Fitting a minibinder to a Macrococcus GAF domain

A phenylalanine sits in the loop at the very start of the target chain, presenting its ring beside a glycine-rich loop from much later in the sequence. Together with two nearby helices, these loops form the site examined here on a GAF domain-containing protein from Macrococcus. The binder is a helical miniprotein of 92 residues. All structures and binding outcomes described here are computed, not measured.

Target sequence: MPFDYQQHLYELRQSLRVDFAGIAMPSDLAVQDDIRWLHVSGADNERYQRIHLQRGKGIAGSVMKSGRAWLEHHIDAHTFPDDRFNYPIIRSEKLTSFIAVPLWKYNRVAGVLLLGNRENRPLADNIQQLVDLNLAAGFGPFYGEDVFNCGQPG

Starting binder: GRSARDAADEAAVRAFKRQLQRDAAEIRRRIGNLSEQQFFYLVSRIARRFFRLYPRIRGETARRLGRYYEREMRRLGREFRAALEERRRRQQ

In silico complex, binder last:
């Protein structure tokens, strides 16, 4: 029986009290290109389906490349300047805060989990810890970050 | 002399740990035959109990509870991955 991403993203949204949850994955894991939002919960529209990212681009591409979580408690023009076209998920979902974390398969980032809020609703102060606890047993085919993996791509 | 809140917190944590141990034992008994979906259904029930409890626990007790939970869930995850790999090898 395949893993039900939709059900578990919904459960994460409830557990973490966030407006949006999504998983981005590359079509070719070897090169980590053509990264798309394959599963979402709490989307306001279908525009996320048209987002295609290269490694290092956008939120998901940046997390895929760096292997490091990215947390923004408050998005505004001063912290995210006019280059908003590099962050289409923020625009399409109207996010005002987010946390994006790498999803690991062995020693490789194989996806990105994004959680976010709209209308200046805050993320919990300890959201990183809560995400880590929620993912402690893994998430579908993703086993969480290897403790000794520093996230340095080859 | 502990406060009544501290005593209540400790009792709730003990009850949570006992239930987690029962749930983990059931998972381990069946781990060779669980699909990924079945495994994550079972661990989700543990997670829901944890996340109902955790915000109500304070101080050092909360920190220890969080560490305990993380350790136990990581262990279950590793055990499931190992069982899944063994199953795949036997099917080749």
């Amino acid at each position: 029986m395949p893993f039900d991403y939709q059900q578990h993203l919904y459960e994460l949204r409830q557990s973490l009290r966030v407006d949006f949850a999504g998983i981005a994955m590359p079509s070719d894991l070897a090169v980590q290109d053509d990264i798309r939002w394959l599963h979402v919960s709490g989307a306001d529209n279908e525009r996320y389906q048209r987002i295609h990212l290269q490694r290092g681009k956008g939120i998901a591409g940046s997390v895929m490349k760096s292997g490091r979580a990215w947390l923004e408690h408050h998005i505004d023009a001063h912290t995210f300047p006019d280059d908003r076209f590099n962050y289409p998920i923020i625009r399409s979902e109207k996010l005002t805060s987010f946390i994006a974390v790498p999803l690991w398969k062995y020693n490789r980032v194989a996806g990105v989990l994004l959680l976010g809020n709209r209308e200046n609703r805050p993320l919990a102060d300890n959201i990183q810890q809560l995400v880590d606890l929620n993912l402690a047993a893994g998430f579908g085919p993703f086993y969480g970050e290897d403790v000794f993996n520093c996230g340095q791509p080859g | 002399g502990r406060s009544a809140r501290d005593a209540a917190d400790e009792a709730a944590v003990r009850a949570f740990k006992r239930q987690l141990q029962r749930d983990a034992a059931e998972i381990r008994r069946r781990i060779g035959n669980l699909s990924e979906q079945q495994f994550f259904y079972l661990v989700s029930r543990i997670a829901r109990r944890f996340f109902r409890l955790y915000p109500r626990i304070r101080g050092e007790t909360a920190r220890r509870l969080g560490r305990y939970y993380e350790r136990e869930m990581r262990r279950l995850g590793r055990e499931f991955r190992a069982a899944l790999e063994e199953r795949r090898r036997r099917q080749q």

The binder's second helix runs across the site. Its Gln37 and Phe40 meet the target's opening residues and the loop from Ala137 to Gly140, its Ser44 and Arg48 engage target Glu11, and its Phe50, Phe51 and Tyr54 gather around target Leu133. The third helix adds contacts with target Leu133, Ala136, Ala137 and Tyr143. Each mutant carries substitutions in the binder and is built from, and compared with, the best design so far.

The first mutant is F40Y, and computed binding goes up. Phe40, on the second helix, lay against target Phe3 and the loop from Ala137 to Gly140. Tyrosine keeps most of that contact and adds hydrogen bonds to the backbone of Ala137, Phe139 and Gly140. Glycine-rich loops leave their backbone accessible, so a ring tipped with a hydroxyl is probably a natural fit. Binder Val43 also reaches target Ala137. Tyr40 is carried forward.

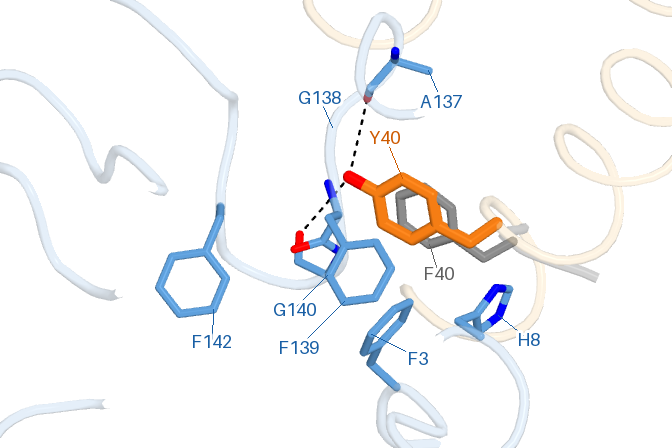
F40Y beside target Phe3 and the loop from Ala137 to Gly140, with the old side chain in gray, the new one in orange and target residues in blue. Each close-up shows one of several predicted models, with close polar atoms joined by dashes; some don't hold up in repeat predictions, and the text doesn't count them.

With E36M and P55L together, computed binding rises. At one end of the second helix, Glu36 only grazed the target, while methionine settles against target Phe3, Gly140 and Pro141. At the other, Pro55 made no lasting contact, while leucine reaches target Leu130. Both put greasy side chains on nonpolar surface, and either could account for the gain. This becomes the best design so far.

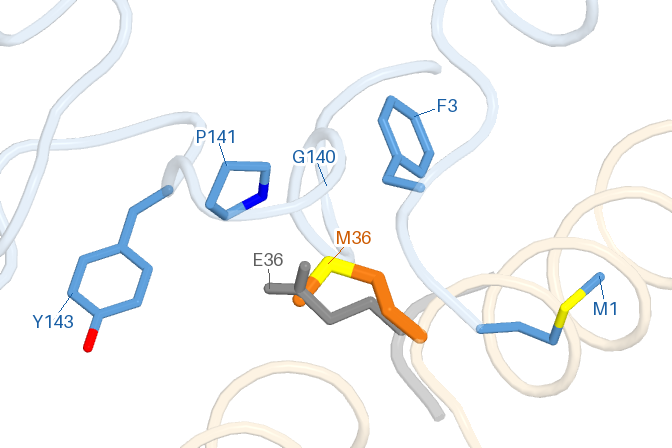
E36M near target Met1, Phe3, Gly140 and Pro141.

Combining Y40F, Y41F and R74K sends computed binding sharply down, and the mutant cannot be placed reliably on the target. It gives up the hydroxyl through which Tyr40 bonded to the target loop, and that of Tyr41, which only skimmed target Gln7 and His8. It also replaces Arg74, on the third helix, which touched target Ala136 and formed a salt bridge with Glu145. The starting design docked with Phe40, so that reversal is unlikely to be the whole explanation.

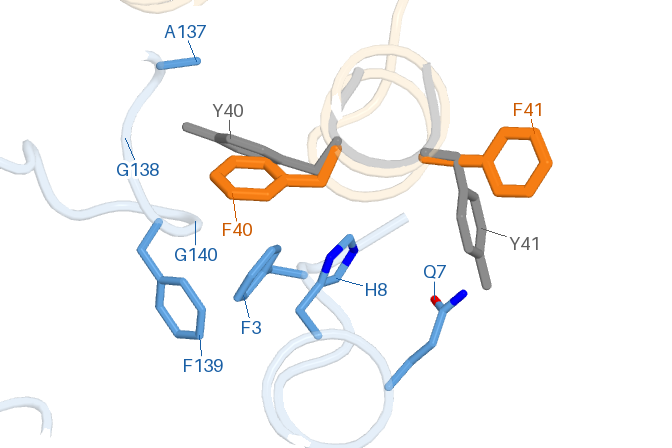
Y40F and Y41F laid onto the earlier design's pose, near target Phe3, Gln7, His8 and Ala137 to Gly140.

Y54F leaves computed binding about level. Phenylalanine loses the tyrosine's hydrogen bond to target Gln129 but still covers Leu130 and Leu133. This suggests that the hydroxyl adds little here, in contrast to position 40. With nothing gained, Tyr54 stays.

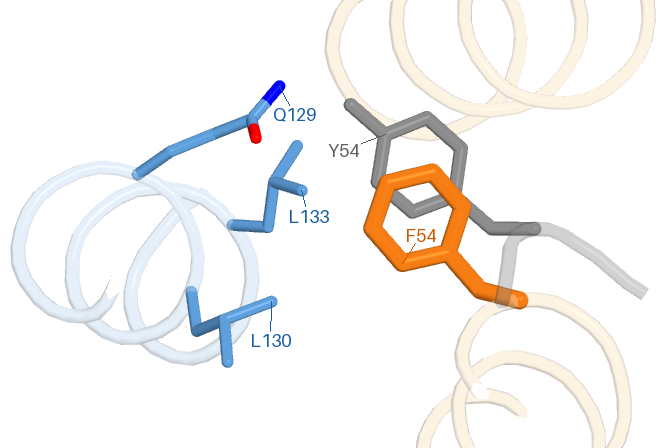
Y54F beside target Gln129, Leu130 and Leu133.

M36Q is paired with Y40V, and computed binding falls steeply. No dependable complex emerges. Met36 and Tyr40 both leaned on target Phe3 and Gly140. Glutamine is more polar than methionine, and valine has neither the reach nor the hydroxyl of tyrosine, so the pair plausibly weakens the same patch from two sides.

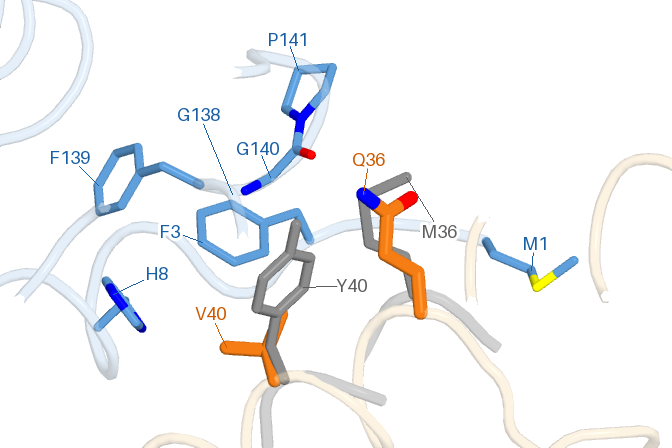
Y40V and M36Q near target Phe3 and the stretch from Gly138 to Pro141.

For Y40K with G77D, computed binding drops a long way, and the binder's position becomes uncertain. Lysine swaps the ring that lay across target Phe3 and the glycine-rich loop for a flexible, charged chain. Aspartate adds a charge on the third helix, where Gly77 just brushed target Ala137. Either charge may be hard to bury.

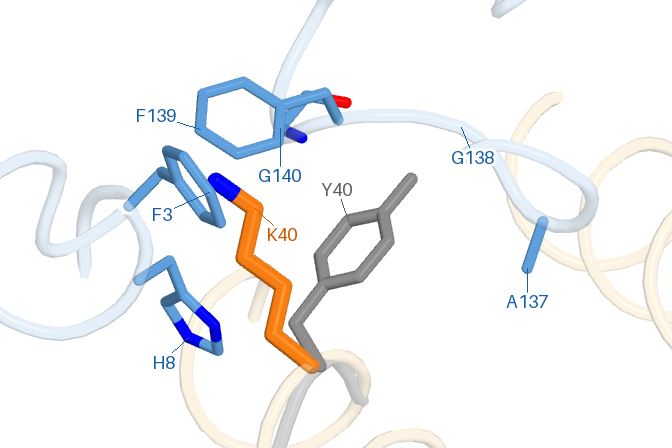
Y40K laid onto the earlier design's pose, near target Phe3, His8 and Ala137 to Gly140.

R81K alone takes computed binding far down, leaving no trustworthy docking. Arg81, on the third helix, rested against target Tyr143. Lysine keeps the positive charge, so charge is evidently not enough. Arginine's flat guanidinium group may suit the aromatic neighbor better, though that contact hardly explains so large a fall.

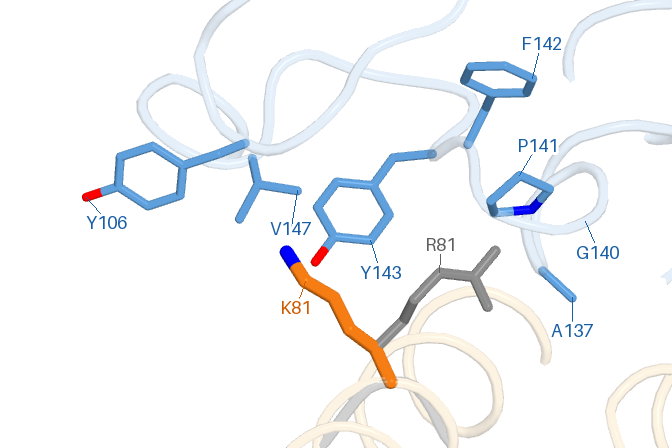
R81K laid onto the earlier design's pose, near target Ala137, Tyr143 and Val147.

The next mutant carries S35I, Y54W and Y69V, and computed binding plunges. Its placement is unresolved. Ser35, in the loop before the second helix, touched target Met1, while Tyr54 and the third helix's Tyr69 both met target Leu133. Enlarging one ring and removing the other could spoil the fit around that leucine, but the effects cannot be separated.

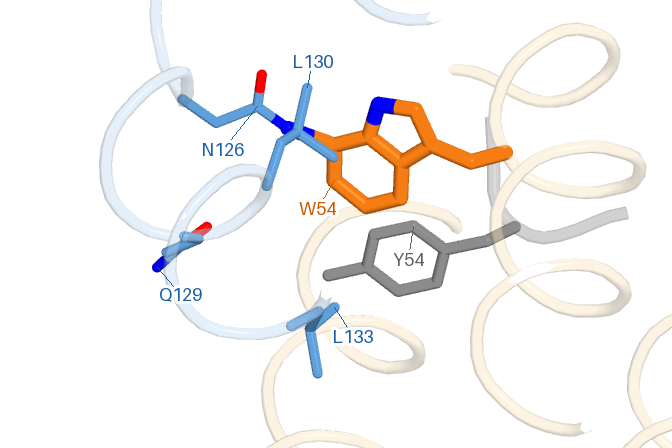
Y54W near target Asn126, Gln129, Leu130 and Leu133.

M36G and G66Q bring computed binding down heavily, with no convincing arrangement of the two proteins. Glycine removes the side chain that covered target Phe3 and Pro141, and it tends to loosen helices. Glutamine adds bulk on the third helix, where Gly66 sat at the edge of target Leu133 and room may be limited.

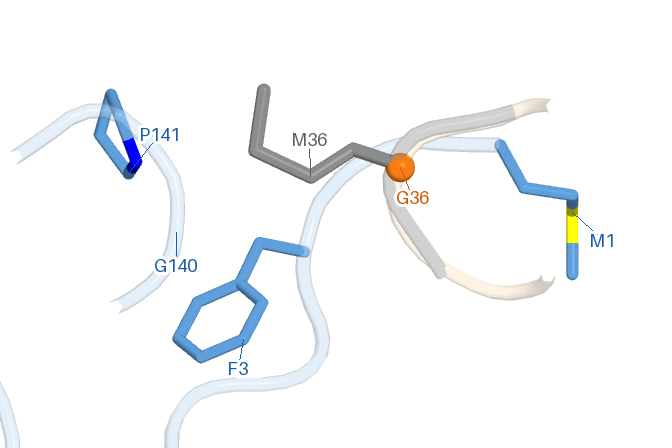
M36G laid onto the earlier design's pose, near target Met1, Phe3, Gly140 and Pro141.

Under R74E, computed binding goes down by a wide margin, and the model finds no secure placement. Arg74 had paired with target Glu145. Reversing its charge would set one carboxylate near another, likely turning attraction into repulsion.

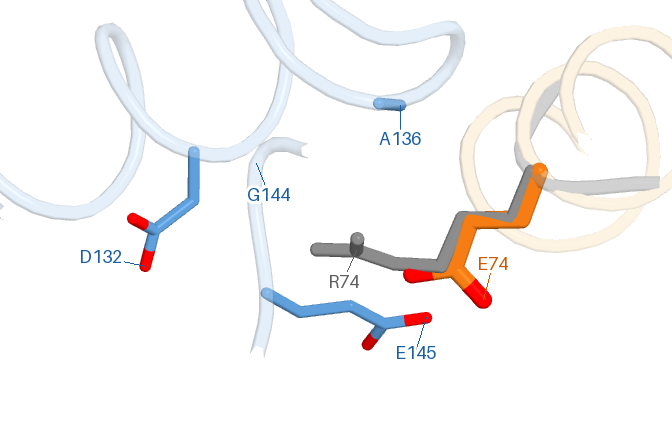
R74E laid onto the earlier design's pose, near target Asp132, Ala136, Gly144 and Glu145.

R74L lowers computed binding greatly. This mutant does dock, with leucine touching target Ala136 and Glu145, but the salt bridge is gone. Farther away, binder Met36 leaves target Phe3, and Tyr40 loses its hydrogen bond to target Gly140. Since a neutral side chain also fares badly, repulsion is probably only part of the story at position 74. Arginine may help hold the binder in register.

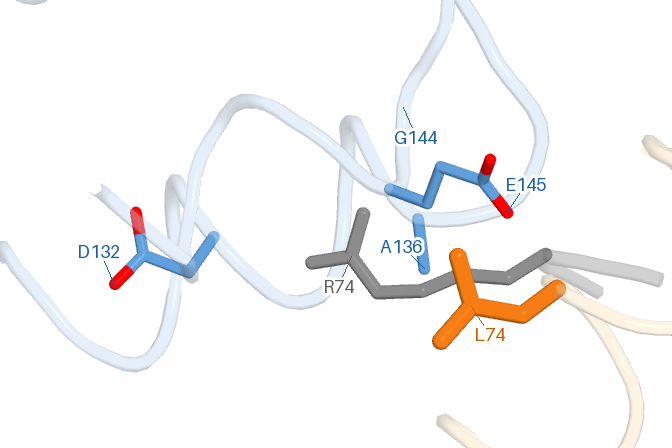
R74L near target Asp132, Ala136, Gly144 and Glu145.

When M36K, G66V and Y69W are combined, computed binding sinks a long way. The complex is too uncertain to read contacts from. Lysine brings a charge to methionine's nonpolar spot by target Phe3 and Pro141, while valine and tryptophan both add bulk near target Leu133. Mismatched polarity and crowding are both plausible causes.

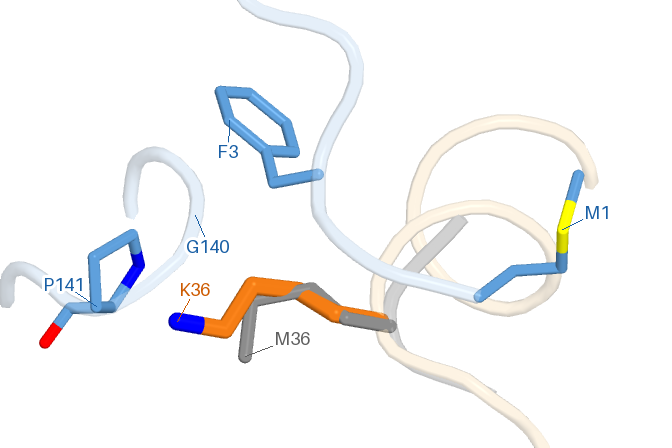
M36K laid onto the earlier design's pose, near target Met1, Phe3, Gly140 and Pro141.

Y40H, F50L and M73R together drive computed binding far down. The binder adopts a different pose, with His40 against target Tyr143 instead of Phe3 and the glycine-rich loop. Arg73 pairs with target Glu145, where methionine had covered Ala136 and Ala137. Leu50 still meets target Leu133, as phenylalanine did. The new salt bridge apparently cannot make up for the lost arrangement.

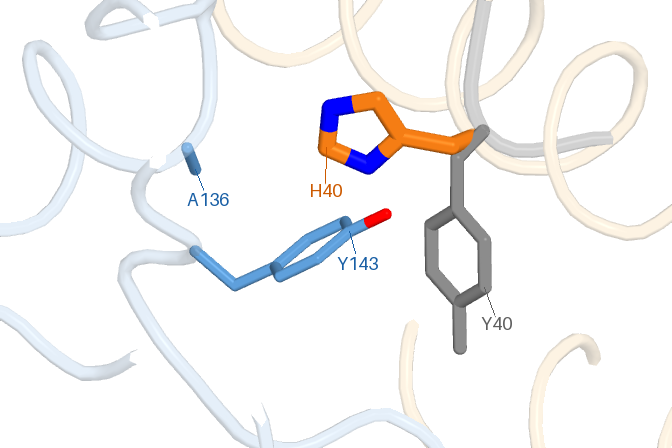
Y40H near target Ala136 and Tyr143, with the old binder laid onto the new pose.

With S44R and G77L, computed binding suffers a large drop. Both residues previously had only glancing contact. Arg44 now hydrogen-bonds to target His8 and forms a salt bridge with Glu11, and Leu77 reaches target Ala137 and Tyr143. But binder Met36 comes away from target Phe3 and Gly140. The larger side chains may prop the binder off the surface, gaining local contacts at the expense of the overall fit.

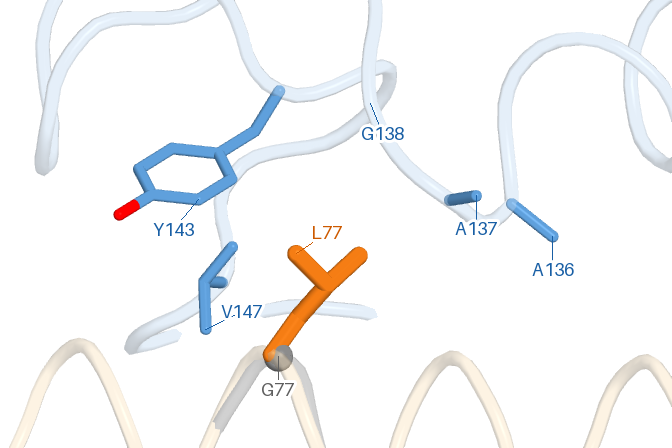
G77L near target Ala136, Ala137, Gly138, Tyr143 and Val147, with the old binder laid onto the new pose.

R81I moves computed binding down, though less severely than R81K did. Isoleucine keeps the contact with target Tyr143 and adds Phe148, while the distant binder Gln37 loses its hydrogen bond to target Gln7. Nonpolar contact seems to replace part of what arginine offers, which fits the idea that this position depends on more than charge.

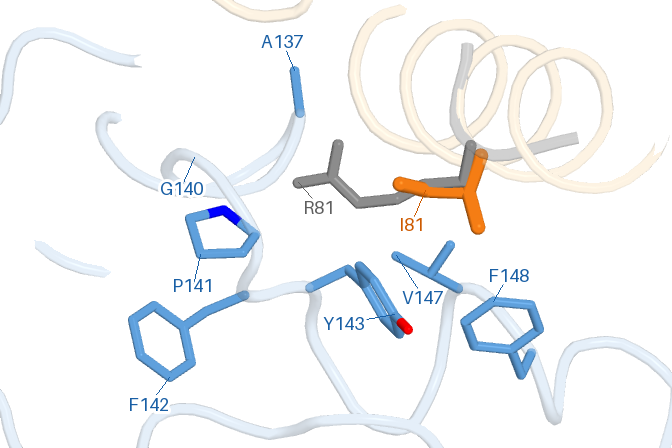
R81I near target Tyr143, Val147 and Phe148.

The combination of Q37N, Y69F and R74E pulls computed binding steeply down and yields no credible docking. Asparagine shortens the side chain that hydrogen-bonded to target Asp4 and Gln7, and phenylalanine removes a hydroxyl near target Leu133. Because R74E caused a similar fall alone, this mutant says little about the other two substitutions.

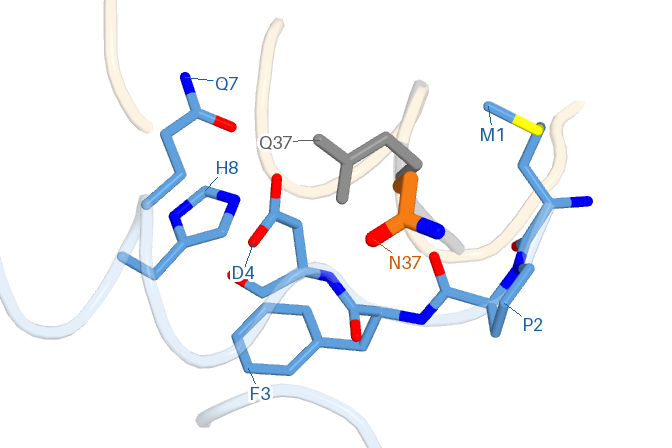
Q37N laid onto the earlier design's pose, near target Met1 to Asp4, Gln7 and His8.

After Y54Q, computed binding is down drastically, and the binder has no well-defined position. Glutamine could in principle hydrogen-bond to target Gln129, but it lacks the broad ring that covered Leu130 and Leu133. Taken with the tolerated Y54F, this points to the ring as the important part of Tyr54.

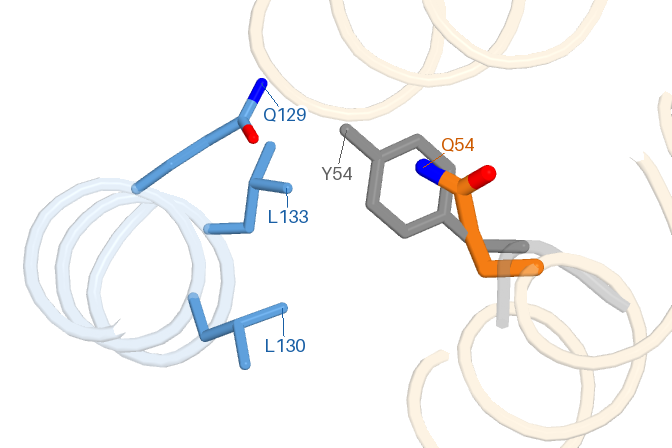
Y54Q laid onto the earlier design's pose, near target Gln129, Leu130 and Leu133.

Q37N is joined by F51T and R52A, and computed binding goes up. Asn37 keeps glutamine's hydrogen bond to the backbone of target Asp4, trades Gln7 for His8 and the Pro2 backbone, and touches Phe3. Phe51 had lain against target Leu130, Leu133 and Asn134, whereas threonine hydrogen-bonds to Ser15 and Asn134, suggesting that a small polar group suits this spot between the target's helices. Arg52 had no stable partner, and alanine only grazes target Arg17, though it may relieve repulsion. Binder Tyr40 loses its hydrogen bond to target Gly140 but keeps the one to Ala137. No substitution can be credited separately, and all three are kept.

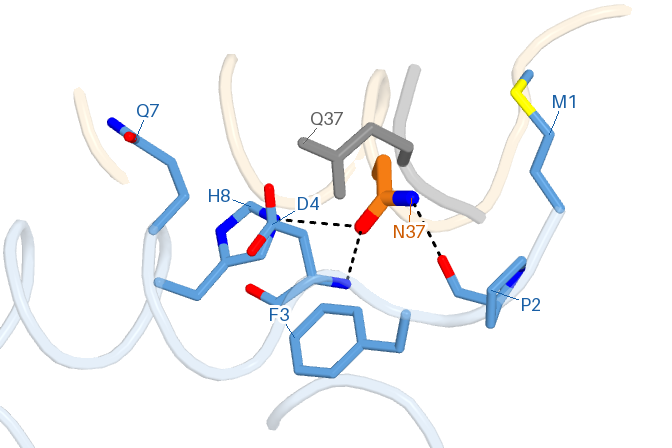
Q37N near target Met1 to Asp4, Gln7 and His8.

That mutant is the best overall, carrying E36M, Q37N, F40Y, F51T, R52A and P55L. Its computed binding is far above that of the starting design, and its interface is modelled with confidence.

Final binder: GRSARDAADEAAVRAFKRQLQRDAAEIRRRIGNLSMNQFYYLVSRIARRFTALYLRIRGETARRLGRYYEREMRRLGREFRAALEERRRRQQ

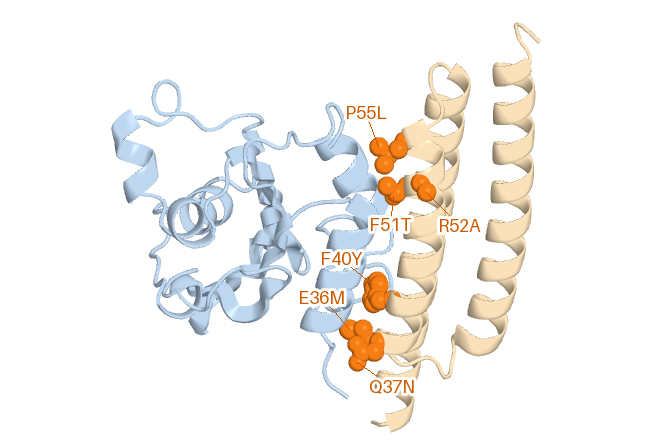
The whole final complex, with the target in pale blue, the binder in pale orange and the side chains that differ from the start as orange spheres.

The predictions favor a binder that covers two nonpolar patches and makes polar contacts between them. At target Phe3 and the glycine-rich loop, they favor tyrosine at binder position 40, with its ring on the surface and its hydroxyl toward the backbone. Methionine at 36 and asparagine at 37 fit alongside it, though each arrived with other substitutions. At target Leu130 and Leu133, position 54 wants an aromatic ring, tyrosine or phenylalanine, supported by Phe50 and Tyr69. Between the patches, the best design has Thr51 bonding to target Ser15 and Asn134, and Arg45 and Arg48 pairing with target Glu11, while Leu55 now rests by target Arg17.

On the third helix, the predictions favor Met73 over the target's alanines and arginine at both 74 and 81, even though the final model no longer shows Arg74's salt bridge. They argue against replacing either arginine or losing the ring at 54. Less certainly, because the evidence comes from combined substitutions, they disfavor small or charged residues at 36 and 40, and added bulk at 44, 66 and 77, where a new contact may cost the fit elsewhere.